Side-chain substitutions in a minibinder against an ABM domain-containing protein

The site on the ABM domain-containing protein from Bacteroidales posed a mixed chemical problem. A binder had to satisfy the backbone of a β-strand while accommodating charged and nonpolar side chains close together. All structures and outcomes described here were computed, and none was tested experimentally.

Target sequence: MKKVFISMACVLIALSGCTNGGSNKESMEVVLNIKRKVKPECVSALKESFLKCKESTLLEPGCIDYGMYQSLTDSTEFFIAETWKNDGELQKHGETAHLKQHLNEIKDMGDPSYKGSFRKIYVCPSVND

Starting binder, 63 residues: PELSEEELLARARDRFEASILGLAPGLTLEDLEMAYQRNGYPPDDPDYAQVRRLARERRAAAA

Here is the predicted structure of the unmutated complex.
């Protein structure tokens, strides 16, 4: 009986820690994962546009990570990974001149036959301590 | 034709894989707007234009 109560209390504390109110959506870190494919003639321009945008984006206080990665098997396919401190910081990024310029530069580069992807991931804070 | 939020979500999932993971339920209109932008769709795409209009309306109603 005592062993069971101690084990149950430890399990409940761990589960409760993962679901505590400090996990509201507005305060959680946000990860964006994007897959896109561009026309072959646009690959160099895409890279240049992204690198210019990244330079300014990394200066934003809310930016944790911001990168674009080219597929090993198809040089026209790219994966983009971004991490933001919270939704508000991602929203501020969406309003910046450097992102608006980048999006305008890439708006006609897409390959219409490609089914891209967009994933937005809210990260549960660690409860270790 | 005017589409509902759920029809726009369904069409977006057909065009590209779109999801939210974590505590929040599925994508909002603002998330869809971002998905179209980041996947490089032109602003005059019919679905994207409708998402942008509805997202603007939703923001105005929340203010």
């Amino acid at each position: 009986m005592k062993k069971v109560f101690i084990s149950m209390a430890c399990v409940l504390i761990a589960l409760s820690g993962c679901t505590n109110g400090g996990s509201n959506k507005e305060s959680m870190e946000v990860v964006l994962n994007i897959k896109r494919k561009v026309k072959p003639e646009c690959v160099s321009a895409l890279k240049e546009s992204f690198l210019k945008c990244k330079e300014s984006t990394l200066l934003e206080p809310g930016c944790i990570d911001y990168g674009m990665y080219q597929s090993l098997t198809d040089s026209t396919e790219f994966f983009i990974a971004e991490t933001w401190k919270n939704d508000g910081e991602l929203q501020k990024h969406g309003e910046t001149a450097h992102l608006k310029q980048h999006l305008n530069e890439i708006k006609d580069m897409g390959d219409p036959s490609y089914k891209g992807s967009f994933r937005k991931i809210y990260v549960c804070p660690s409860v270790n301590d | 034709p005017e589409l509902s939020e759920e029809e726009l979500l369904a069409r977006a999932r057909d065009r590209f894989e779109a999801s939210i993971l974590g505590l929040a339920p599925g994508l909002t209109l603002e998330d869809l707007e971002m998905a179209y932008q980041r996947n490089g769709y032109p602003p005059d795409d019919p679905d994207y234009a409708q998402v942008r209009r509805l997202a603007r309306e939703r923001r105005a109603a929340a203010a």

In the starting model, the binder's strand paired with the target's backbone from Gly116 to Tyr122, and its second helix lay against target residues including Ile34, Leu103 and Phe118. Each trial altered the best design so far, termed the parent sequence.

In the first trial, one would have expected p.Ser19Tyr/p.Arg38Gln to bind more weakly than the parent sequence. Ser19 in the binder's strand had paired with target Phe118 and Lys120, while Arg38 in its second helix had formed a salt bridge with target Glu82. Neutral glutamine cannot form that bridge, but the variant had no reliable placement to confirm this explanation.

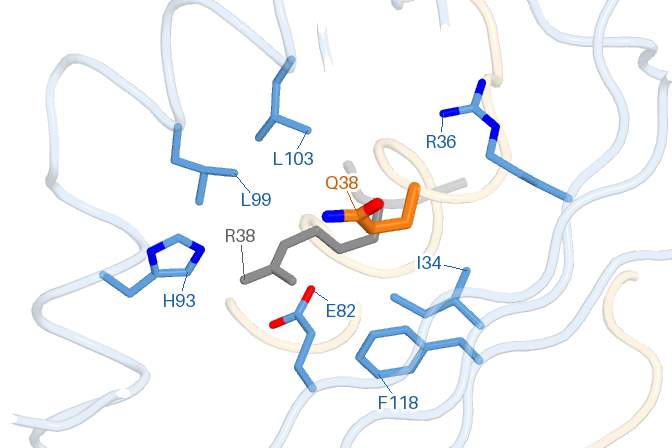
Substitution p.Arg38Gln near target Ile34, Arg36 and Glu82, with the old side chain gray, the new one orange and target residues blue. Throughout, dashed lines are the polar contacts of just the one model drawn; the text follows the consensus of the predictions, so the two can differ.

The pair p.Arg15Ile/p.Gly40Arg merited a look, as it was predicted to impair binding greatly. The binder's helical Arg15 and loop residue Gly40 had only grazed the target, and the new complex was too uncertain to interpret. An arginine at position 40 may have been unwelcome near target Lys107.

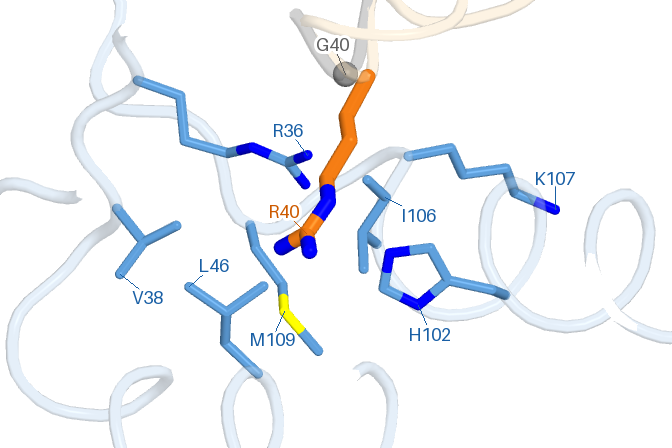
Substitution p.Gly40Arg, laid onto the parent's pose, near target Ile106 and Lys107.

The model suggested that p.Leu23Ile/p.Arg38Lys left affinity lower than before. Leu23, in a binder loop, had rested on target Met28. Lysine preserved the charge at position 38 but lacked arginine's flat, hydrogen-bonding guanidinium group. Without a dependable structure, neither change could be singled out.

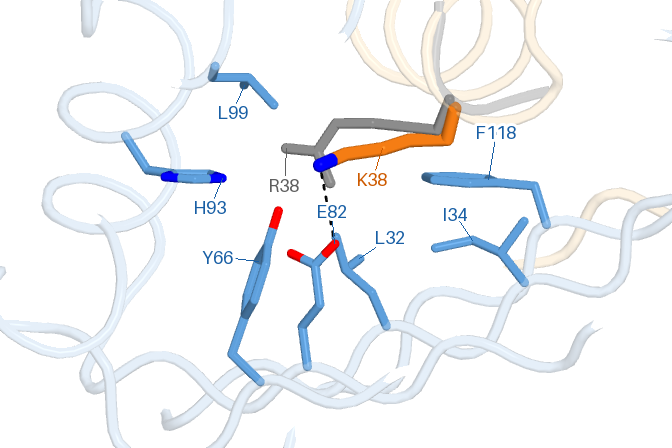
Substitution p.Arg38Lys near target Ile34, Glu82 and Phe118.

Much weaker binding was expected of p.Arg13Asp/p.Asp31Trp. The first change reversed a charge at the binder's fringe, near target Lys115. The second removed the carboxylate linking its second helix to target Lys120, plausibly a costly loss, although the variant could not be placed with confidence.

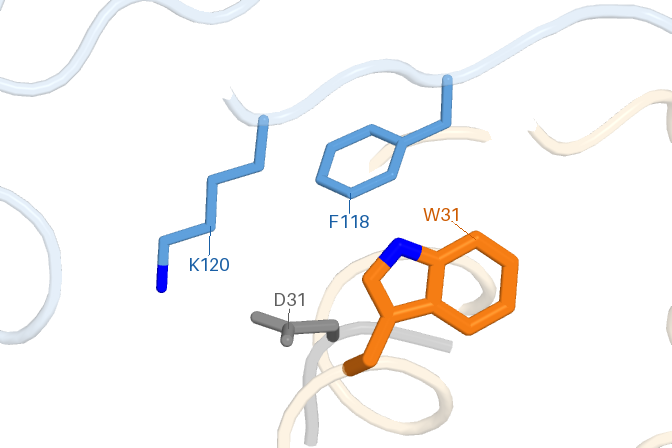
Substitution p.Asp31Trp beside target Phe118 and Lys120.

The pair p.Leu21Asp/p.Asn39Met deserved attention, as it was predicted to improve binding greatly. Binder Asp21 retained leucine's backbone bonds to target Lys120 and Tyr122 and added a salt bridge to Arg119. In the second helix, Asn39 had hydrogen-bonded to the backbone of target Ser117, whereas Met39 lay across Gly116, Ser117 and Phe118. Both charge pairing and nonpolar packing may have helped. Binder Gln37 also gained a hydrogen bond to the backbone of target Gly94. This variant became the parent sequence.

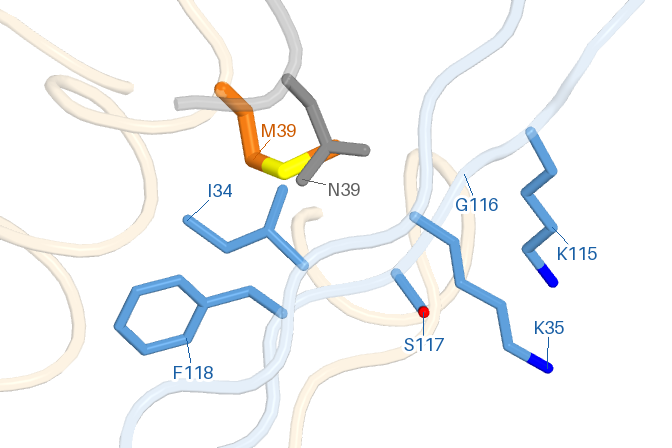
Substitution p.Asn39Met near target Gly116, Ser117 and Phe118.

According to the model, p.Arg13Lys/p.Ser19Phe left affinity far below that of the new parent. Binder Arg13 had made a backbone hydrogen bond to target Lys115, and Ser19 lay within the paired strand. No trustworthy structure emerged, but as with the earlier tyrosine, an aromatic ring at position 19 may have been too bulky.

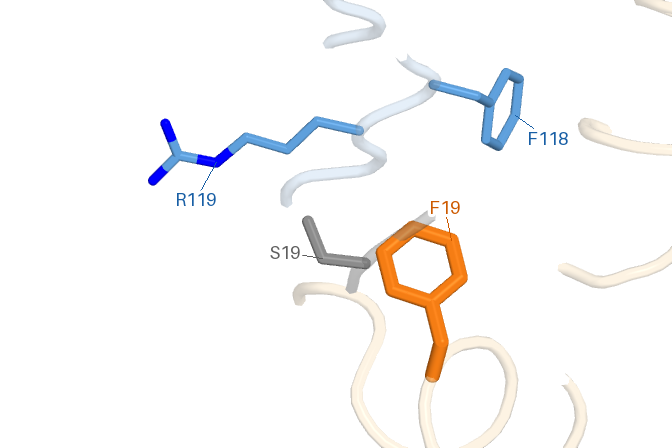
Substitution p.Ser19Phe, laid onto the parent's pose, beside target Phe118 and Arg119.

One would have expected p.Glu17Gly/p.Ile20Asp to bind more weakly than its parent. In the binder's strand, Glu17 had paired with target Gly116 and Phe118, and Ile20 had packed against Lys120 and Tyr122. Both replacements made only glancing contact, and binder Asp21 lost its salt bridge. Glycine and aspartate are poor strand formers, which may have loosened the pairing despite new contacts nearby.

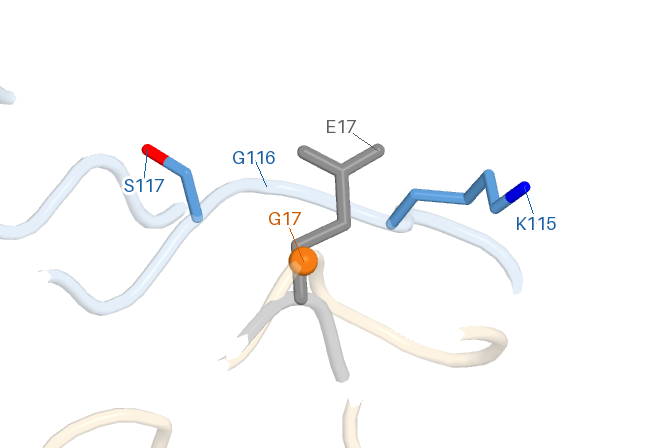
Substitution p.Glu17Gly beside target Lys115, Gly116 and Ser117.

The combination p.Ala18Gly/p.Arg38Gln was of interest for its predicted severe impairment of binding. Binder Ala18 had scarcely met target Phe118, whereas Arg38 had packed against Ile34, Leu99 and Phe118 while bridging to Glu82. A more flexible strand or the missing charge could have been responsible, but the complex was too uncertain to tell.

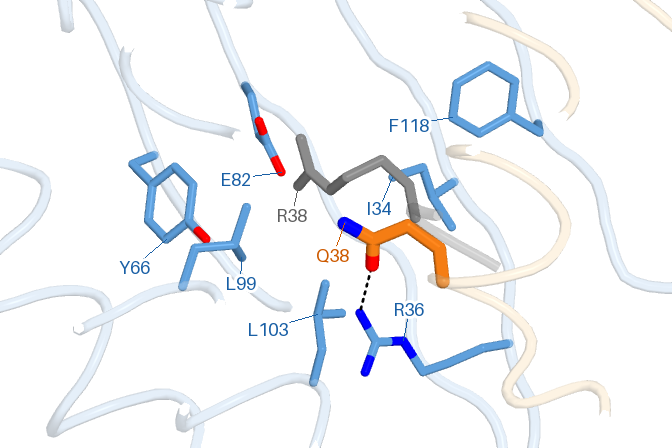
Substitution p.Arg38Gln near target Ile34, Glu82, Leu99 and Phe118.

The calculations suggested that p.Ile20Phe/p.Met39Asn left affinity much lower. Binder Phe20 only brushed target Lys120, and the restored Asn39 exchanged methionine's packing for a backbone hydrogen bond to target Arg36. Strand bonds to target Phe118 and Lys120 also disappeared. Both positions thus packed less, although their effects could not be separated.

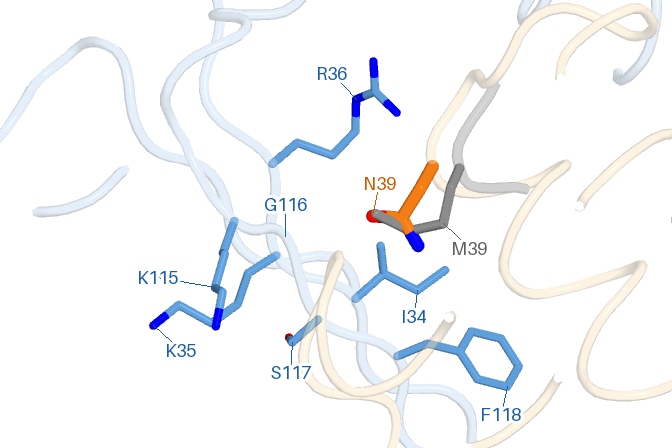
Substitution p.Met39Asn near target Arg36, Ser117 and Phe118.

Far weaker binding was expected from p.Phe16Ala/p.Met39Thr. The binder's loop residue Phe16 and helical Met39 had both rested on target Phe118. Shortening both probably left that ring less covered, though no reliable structure was available to show it.

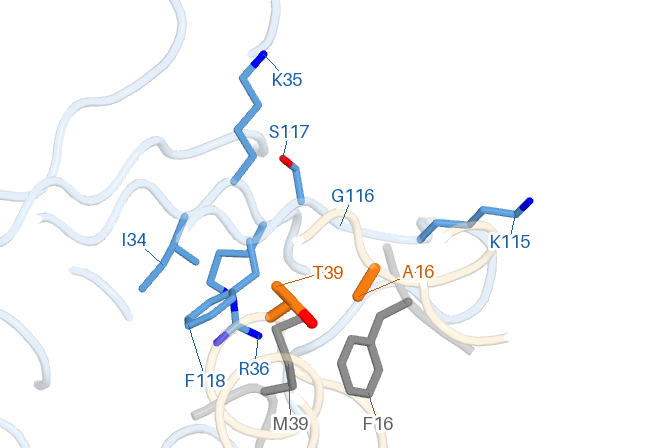
Substitutions p.Phe16Ala/p.Met39Thr near target Gly116, Ser117 and Phe118.

The pair p.Thr28Glu/p.Arg38His warranted a look, since it was predicted to impair binding sharply. Binder loop position 28, previously without steady contact, gained a salt bridge to target Lys25. His38 kept contact with target Ile34 and Arg36 but lost Glu82, Leu99 and Phe118. The new peripheral bridge apparently could not compensate for a shorter, largely neutral residue here.

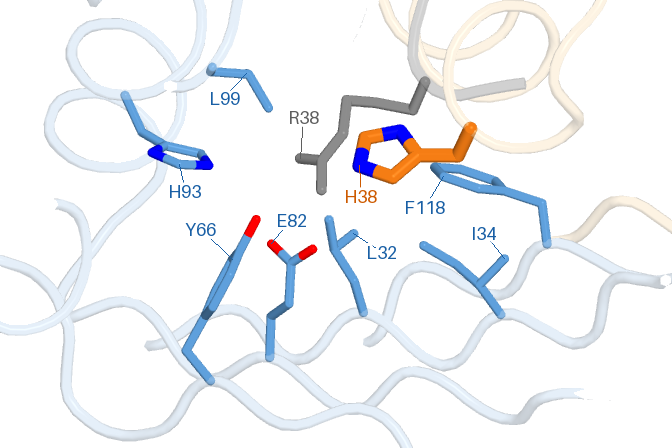
Substitution p.Arg38His near target Ile34, Glu82, Leu99 and Phe118.

The model indicated that p.Phe16Glu/p.Ala35Tyr left affinity far lower. Binder Glu16 no longer packed against target Phe118 and instead hydrogen-bonded to the backbone of Gly116. Tyr35 in the second helix contacted Phe118, as alanine already had. Binder Asp21 lost its bridge to target Arg119, so the larger ring may have shifted the fit.

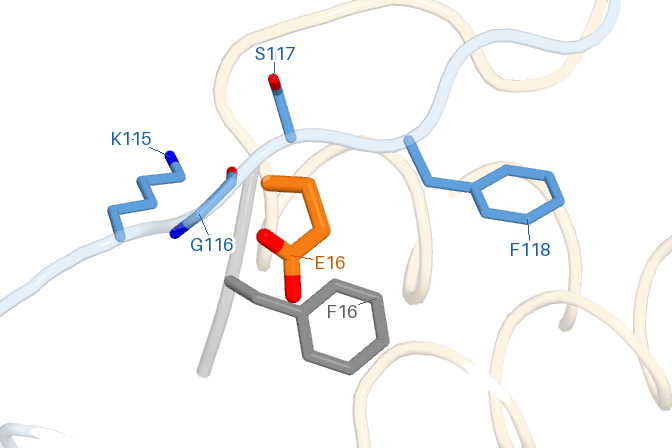
Substitution p.Phe16Glu near target Gly116 and Phe118.

One would have expected p.Ile20Val/p.Leu23Tyr to bind much more tightly than its parent. Binder Val20, β-branched like isoleucine, kept the packing against target Lys120 and Tyr122. Where Leu23 had reached only target Met28, Tyr23 also met Lys25 and Tyr122. The broader aromatic surface offered a plausible explanation, although valine's share was unknown. Binder Phe16 and Asp21 lost their packing on target Phe118 and Ile121, respectively, suggesting that these contacts were dispensable. This variant became the parent sequence.

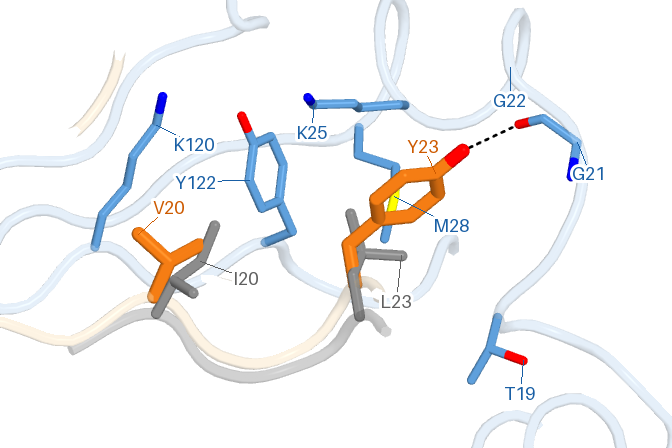
Substitutions p.Ile20Val/p.Leu23Tyr near target Lys25, Met28, Lys120 and Tyr122.

The pair p.Ala18Glu/p.Asp21Arg was notable for a large predicted impairment of binding. Binder position 18 still made little contact. Arg21 kept the backbone pairing but lost the salt bridge to target Arg119, and like charges there may have repelled. Binder Val20 and Tyr23 also lost some packing.

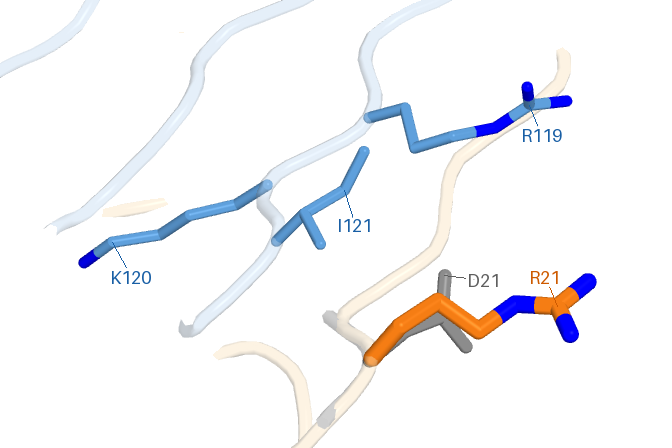
Substitution p.Asp21Arg beside target Arg119, Lys120 and Ile121.

The prediction for p.Asp31Asn/p.Gln37Ala put affinity far lower than before. Binder Asn31 reduced the salt bridge with target Lys120 to a hydrogen bond and packing. Ala37 lost glutamine's bond to the backbone of target Gly94 and only grazed Leu103. Either change could have loosened the second helix.

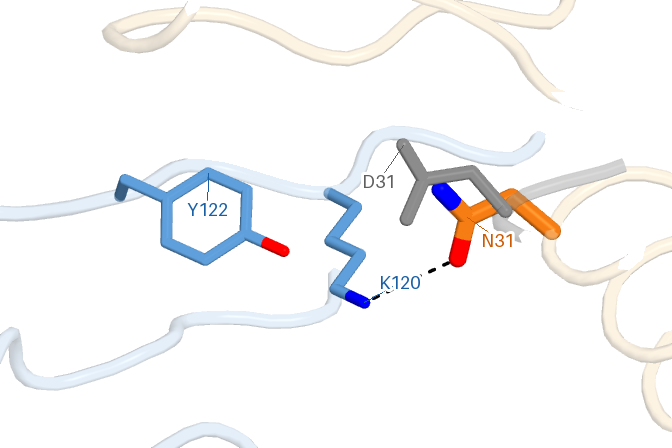
Substitution p.Asp31Asn near target Lys120 and Tyr122.

Binding was expected to be far weaker for p.Arg15Phe/p.Arg38His. Binder Phe15 gained packing against target Ser113, Tyr114 and Lys115, but His38 again lost Glu82, Leu99 and Phe118, while picking up Leu103. Binder Glu17 also lost its strand bonds. The added packing apparently did not offset these losses.

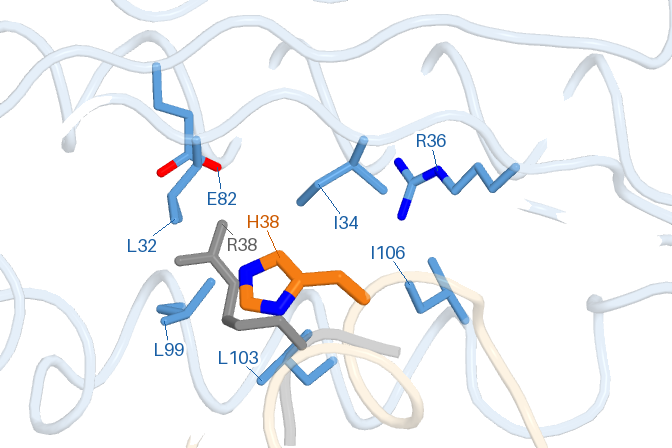
Substitution p.Arg38His near target Ile34, Glu82, Leu99 and Leu103.

The best design overall was therefore p.Ile20Val/p.Leu21Asp/p.Leu23Tyr/p.Asn39Met. Its interface was modelled with confidence, and it was predicted to bind far more tightly than the starting binder.

Final sequence: PELSEEELLARARDRFEASVDGYAPGLTLEDLEMAYQRMGYPPDDPDYAQVRRLARERRAAAA

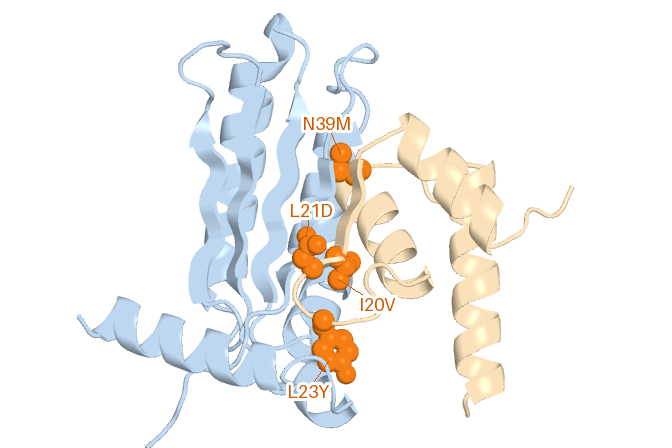
The final complex, with the target pale blue, the binder pale orange and side chains that differ from the start as orange spheres.

Because substitutions came in pairs, individual preferences remained inferences. The predictions favored a binder strand, from Glu17 to Asp21, paired with the target's backbone from Gly116 to Tyr122. They favored a small residue at binder position 19, a β-branched nonpolar one at 20, and tyrosine at 23 against target Lys25, Met28 and Tyr122. Carboxylates at 21 and 31 suited target Arg119 and Lys120. In the second helix, Met34, Ala35 and Met39 covered target Phe118, Gln37 reached Gly94 and Leu103, and Arg38 combined nonpolar packing with a bridge to Glu82. The predictions argued against replacing Arg38, neutralizing or reversing those carboxylates, shortening Met39, introducing glycine into the strand, or placing aromatic rings at positions 19, 20 and 35.